# Designing a minibinder against TusC

The starting design is an 82-residue minibinder that sits against TusC, a sulfurtransferase complex subunit from Pseudomonadota. The structures and outcomes described here are all computed, and none has been measured.

Target sequence: MQRKKILFVFRRAPFDGNRPSELLDAAMMAAAFGQEVELAFLDDGVFLFSADPQTMKGQFDELGDSDIDHIWVERDSLVERRLTLPAGPLPLDLLDRSELTRIIAGADAVVSG

Starting binder: SPPPVLVSSPDLITAGLKGFSDDELREILAEARRIRRAIARALARGEPPDLERFRPFRDPARVDAKLERIERFIVERLARSA

This is the structural model for those sequences.
């Protein structure tokens, strides 16, 4: 089976009652099956980096051990919310809206929670 | 390459599968069943299953539960595409 490029898009904050932990599990499972997996954080999803450390239940540590190819963060989403990227071991890359559009167009599938 | 498939699903574990062909889904199903049998066999022997490819997940029961949901989705999908 050929690898598919699957983009998982995190748009919801944890305080909305819909936890992004299920979406992250889906991404890590797809990577475990050998797919090319990328993550994008935009809109309220950028609050996940500023949330209480227990919000993601240690899944950012699990993410560091997974075969995720890229983790993108939309710059405008951070600026609009007056947030900055946290320092840490995850390789987070900033992109603008036009770069995000190209990433979406290049994916075989886009999954959003 | 084909245009991206936009997927939204209340069951997020299976959301990424909606973009796969029936033949690809049959391959995934066979793999999921093989892994689940291996987990069951190891646990029946009192041995830890080999989950290196699922190393972000520490608990074999958590992996098995996710594989069961994937299997159910694929079986139902293939039954409808007759």

The binder's strand pairs with the target strand around Val110, while its helices and loops cover a greasy patch at target Met29 and Phe33. Salt bridges reach target Lys4 and several acidic residues nearby.

Every mutation is in the binder. Each mutant is compared with the baseline, the best design so far.

## 1. What happens when Ile70 changes to Lys?

Ile70, in the third helix, only grazes target Met29 and Phe33. The mutant ranks far worse and is dropped. It has no reliable bound pose, possibly because a charge is costly beside this nonpolar patch or disturbs the binder's own packing.

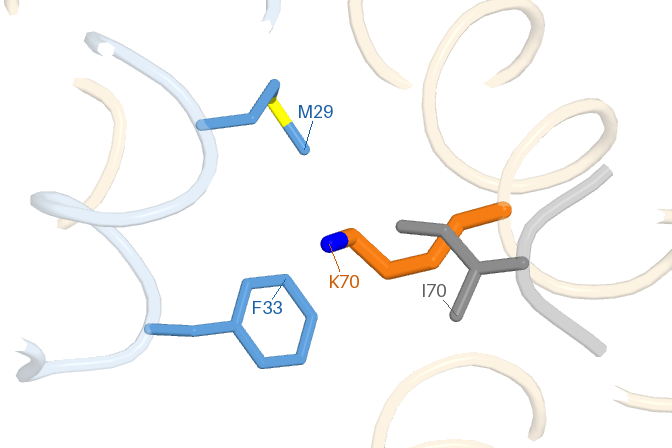
Ile70 to Lys near target Met29 and Phe33, with the old side chain gray, the new one orange and target residues blue. These views use one predicted model apiece and draw its polar contacts as dashes; a bond that most other predictions lack is treated as absent in the text.

## 2. How does Lys66 to Leu fare?

Lys66, in the same helix, rests on target Asp25 and Met29 and forms a salt bridge with Asp25. The mutation is predicted to improve binding and becomes the baseline.

Leu keeps both packing contacts without the bridge, and probably suits the methionine better. Target Glu22 gains packing from binder Ile13 and a salt bridge from binder Arg69, though binder Asp11 brings a like charge close.

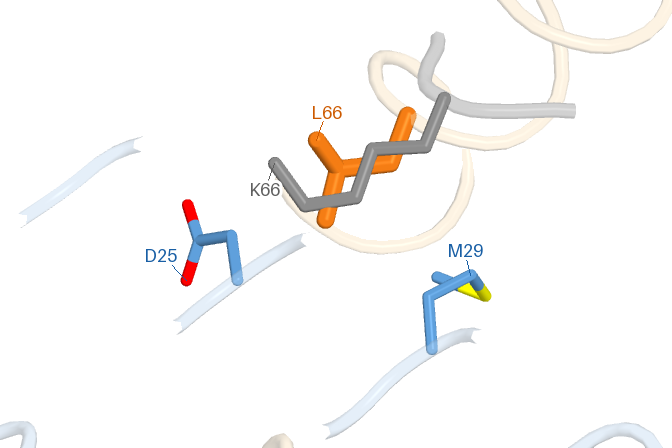
Lys66 to Leu beside target Asp25 and Met29.

## 3. What does Gly19 to Ala do?

Gly19, in the first helix, brushes target Lys4. The predicted effect is positive, and Ala19 is kept. It touches target Lys4 and Ala109 only lightly, so the benefit may come from alanine's greater preference for helices.

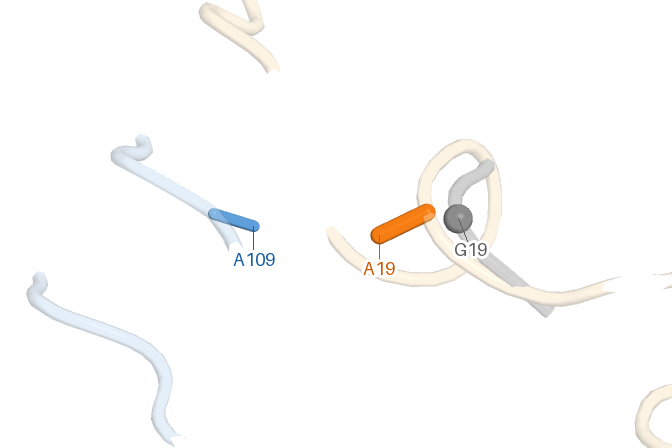
Gly19 to Ala near target Ala109.

## 4. What follows from Ala15 to Pro?

Ala15, also in the first helix, has marginal contact with target Val111. This mutant ranks worse and is set aside.

Pro packs against Val111, but binder Ile13 leaves target Glu22 and binder Glu27 loses its hydrogen bond to the target Met1 backbone. The rigid ring may shift its neighbors, a cost that easing the Asp11 repulsion apparently does not repay.

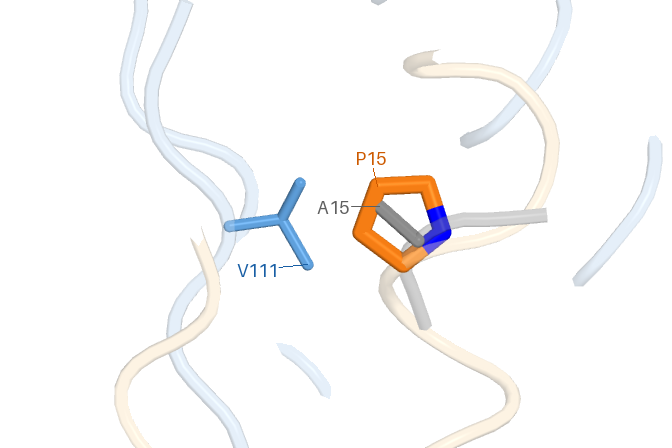
Ala15 to Pro beside target Val111.

## 5. Does Pro4 to Phe change anything?

Pro4, just before the binder's strand, lies against target Ala105. The ranking is about the same, so Pro stays. Phe leans on target Ile104 instead, seemingly trading one nonpolar contact for another.

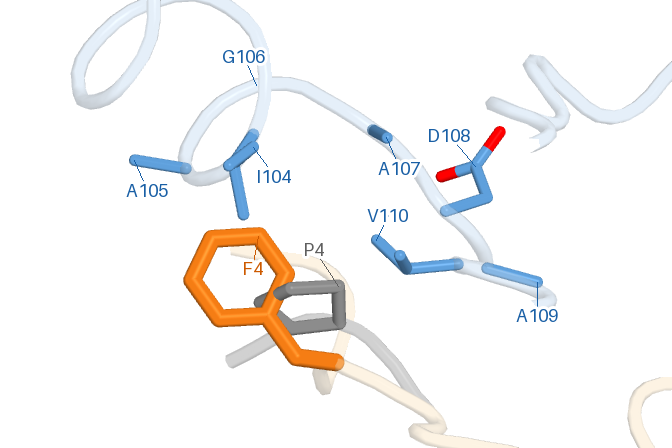
Pro4 to Phe along target Ile104 to Val110.

## 6. What about Pro4 to Asn with Ile28 to Val?

Pro4 contacts target Ala105, and Ile28, in the second helix, contacts target Met1 and Phe33. The pair is computed to be neutral and is not kept. Asn finds no lasting partner, while Val retains both contacts, suggesting some tolerance at each position.

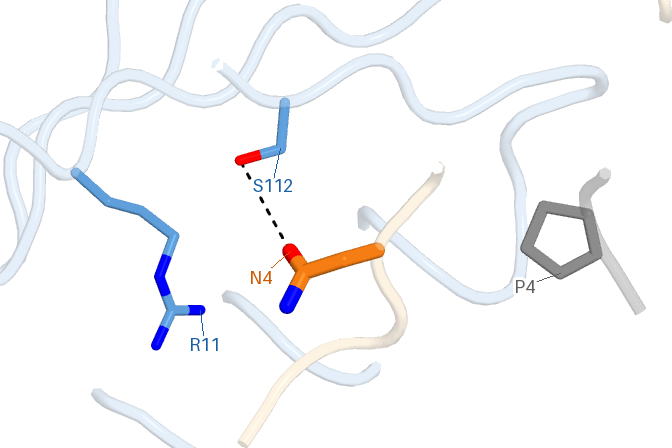
Pro4 to Asn, with the old binder laid onto the new pose and target Arg11 and Ser112 drawn.

## 7. How does Arg58 to Phe compare?

Loop residue Arg58 forms a salt bridge with target Asp65. The mutant ranks level with the baseline, which stands. Phe makes no stable target contact, and neighboring residues both gain and lose packing. The bridge appears dispensable.

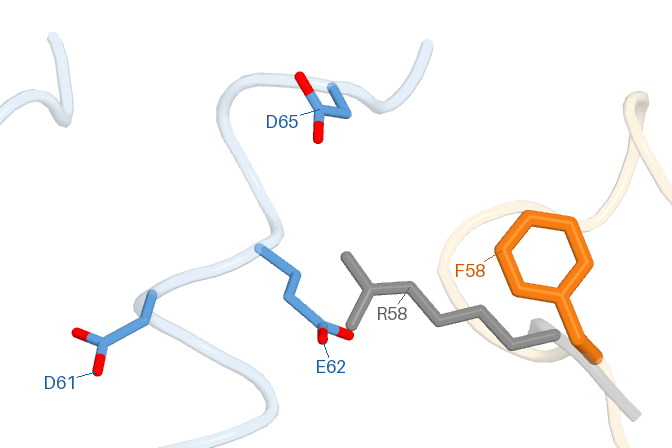
Arg58 to Phe near target Asp61, Glu62 and Asp65.

## 8. What does Gly16 to Pro bring?

Gly16, in the first helix, just reaches target Val111. The mutation is predicted to strengthen binding and is carried forward.

Pro nestles against target Phe8 and Val111. Its ring probably supplies nonpolar surface that glycine lacks, and may stiffen the backbone in a useful shape.

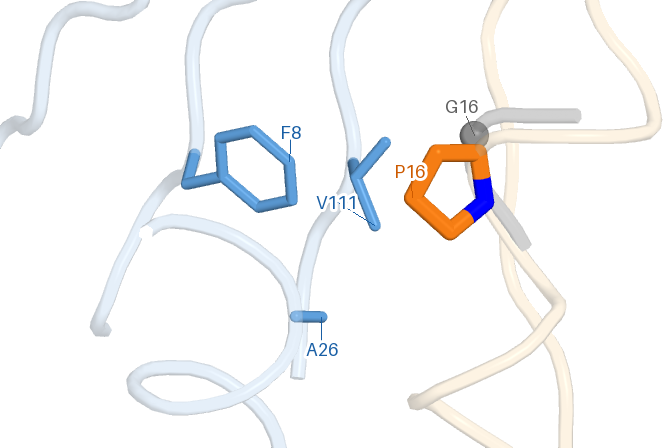
Gly16 to Pro with target Phe8, Ala26 and Val111.

## 9. Does Val5 to Leu matter?

Strand residue Val5 makes backbone hydrogen bonds with target Asp108 and Val110 and packs against target Ala109. The predicted effect is neutral, and Val remains. Leu preserves all these contacts, as might be expected where pairing runs through the backbone.

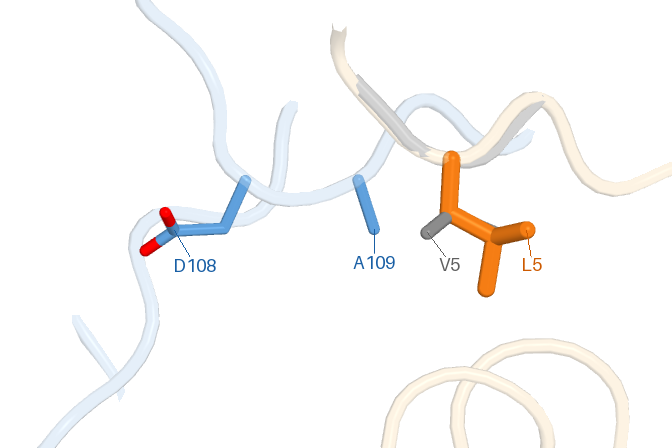
Val5 to Leu beside target Asp108 and Ala109.

## 10. How does Leu67 to Phe turn out?

Leu67, in the third helix, sits against target Phe33. The mutation is computed to be unfavorable, so Leu is retained.

The new ring reaches both target Met29 and Phe33, but binder Phe54 loses those same partners and binder Ile70 loses Met29. The extra bulk probably crowds out its neighbors.

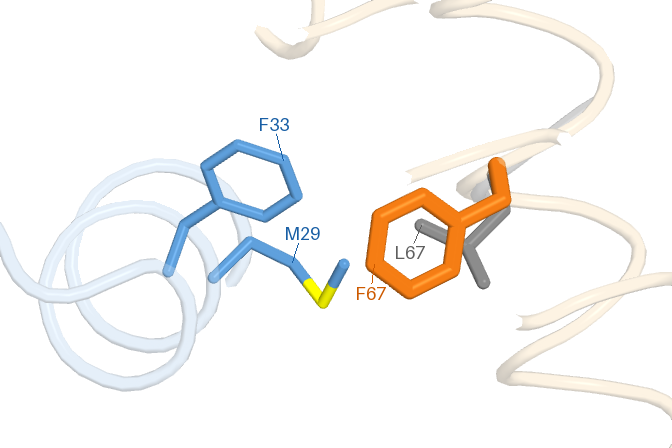
Leu67 to Phe against target Met29 and Phe33.

## 11. What comes of Arg80 to Ala?

Arg80, late in the third helix, has no persistent target contact. The ranking holds steady and the baseline is unchanged. Ala makes no contact either, consistent with a position outside the interface.

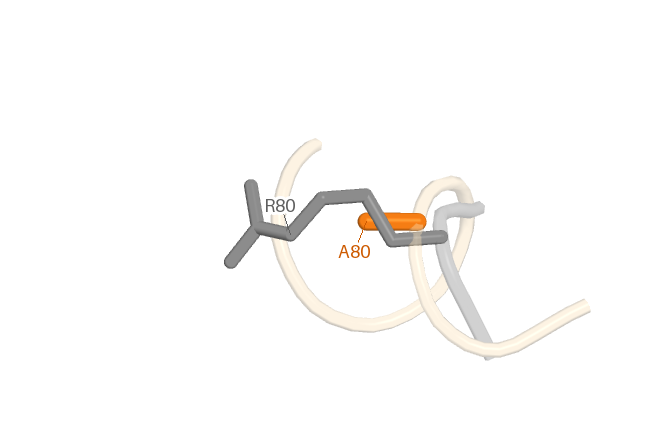
Arg80 to Ala, with no target residue close enough to draw.

## 12. Does Arg58 to Lys make a difference?

Arg58 pairs with target Asp65 in the baseline. The mutant ranks about the same and is not adopted. Lys keeps the salt bridge, but since Phe fares similarly without it, this position probably contributes little.

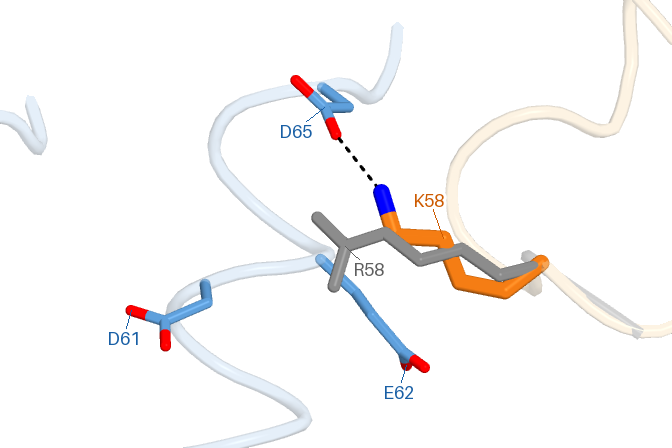
Arg58 to Lys near target Asp61, Glu62 and Asp65.

## 13. What about Val5 to Leu with Glu24 to Met?

Val5 pairs with the target strand, while Glu24, in the second helix, touches target Met1 and forms a salt bridge with target Lys4. No clear change in binding is predicted, and neither mutation is kept.

Leu maintains its pairing, and Met exchanges the bridge for packing across target Met1, Gln2 and Lys4. Binder Ile13 gains target Met29, while binder Val7 loses its backbone bond to target Ser112. These and other shifts may cancel.

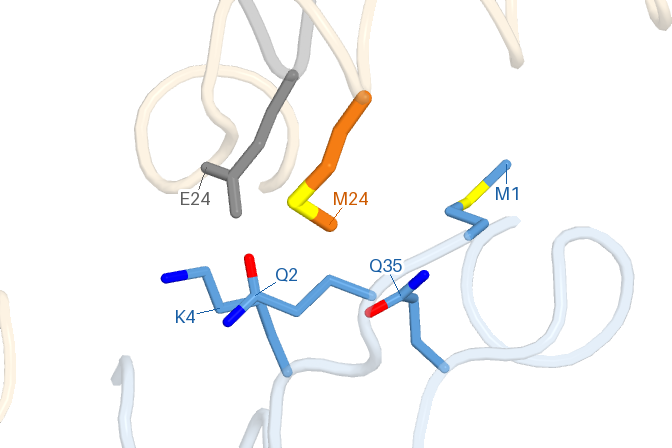
Glu24 to Met among target Met1, Gln2, Lys4 and Gln35.

## 14. What is the effect of Val5 to Phe?

Val5 bonds to the backbone of target Asp108 and Val110 and touches target Ala109. The outcome is computed to be neutral, so the baseline stands.

Phe still touches Ala109 but loses both backbone bonds, and binder Pro4 leaves target Val110. The contacts do not explain why this costs so little.

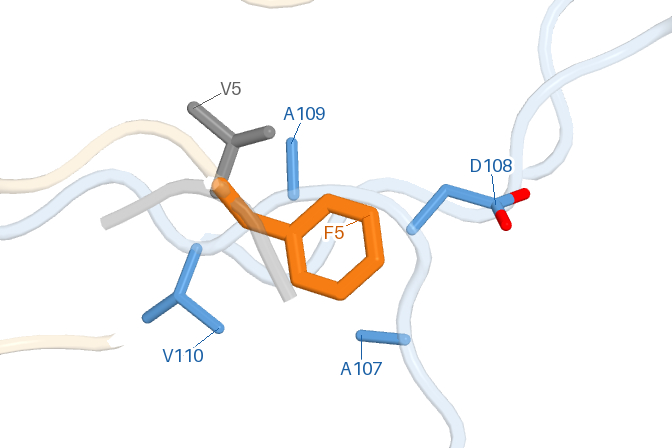
Val5 to Phe along target Ala107 to Val110.

## 15. Where does Val7 to Leu rank?

Strand residue Val7 bonds to the backbone of target Val110 and Ser112 and rests on target Val111. The mutant ranks alongside the baseline and is left behind.

Leu adds packing on target Ala109 but gives up the Ser112 bond, and binder Pro16 loses target Val111. The exchange seems roughly even.

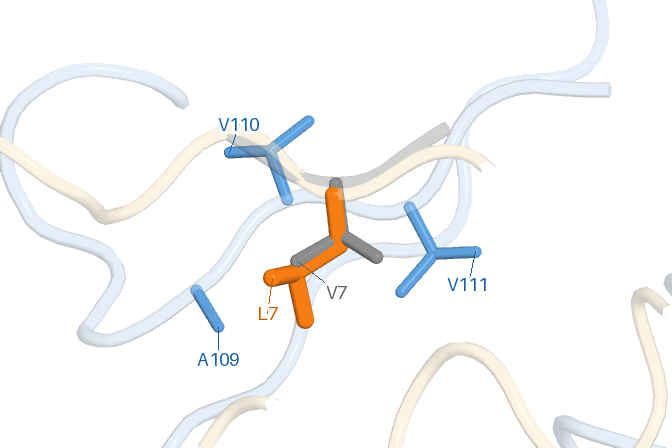
Val7 to Leu beside target Ala109, Val110 and Val111.

## 16. How does Val5 to Leu with Ser21 to Asp fare?

Val5 pairs with target Asp108 and Val110 and touches Ala109, while loop residue Ser21 has no regular target partner. The mutant ranks better, and both mutations enter the baseline.

Leu keeps the same contacts, and Asp makes none. Binder Arg53 gains a salt bridge with target Asp67 and contacts with target Ala31 and Ala32, while binder Arg55 releases target Asp65 and Asp67.

Leu5 alone is neutral, which points to Asp21 or the combination. Asp might stabilize the start of the second helix, but the contacts leave the cause open.

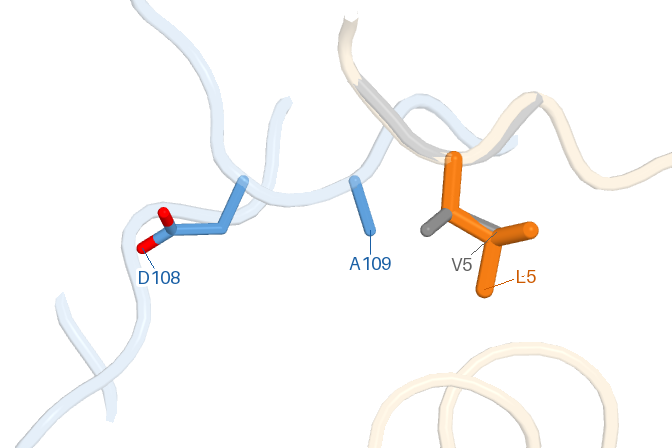
Val5 to Leu beside target Asp108 and Ala109.

## The resulting design

The best design carries Val5 to Leu, Gly16 to Pro, Gly19 to Ala, Ser21 to Asp and Lys66 to Leu. It ranks far better than the start, and its interface is predicted with confidence.

Final binder: SPPPLLVSSPDLITAPLKAFDDDELREILAEARRIRRAIARALARGEPPDLERFRPFRDPARVDALLERIERFIVERLARSA

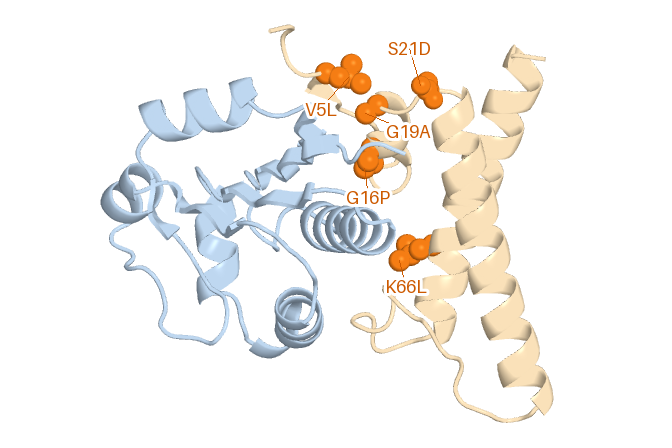
The whole final complex, with the target pale blue, the binder pale orange and the side chains that differ from the start as orange spheres.

## What TusC wants from a binder

The predictions favor a snug nonpolar cover over target Met29 and Phe33, supplied by binder Ile28, Phe54, Phe57, Leu66, Leu67 and Ile70. Leu is preferred to Lys at 66, even at the price of a salt bridge.

Binder positions 5 and 7 pair with the target strand and tolerate Leu as well as Val. Nearby, the predictions favor Pro16 against target Phe8 and Val111, and Ala over Gly at 19. Asp21 is supported only together with Leu5.

Binder Leu12, Ile13 and Phe20 add nonpolar packing, and Arg53 and Arg62 meet the target's acidic residues, though none is tested by mutation. Positions 4, 58 and 80 appear permissive.

The predictions argue against a larger aromatic ring at 67, proline at 15 and, most strongly, lysine at 70.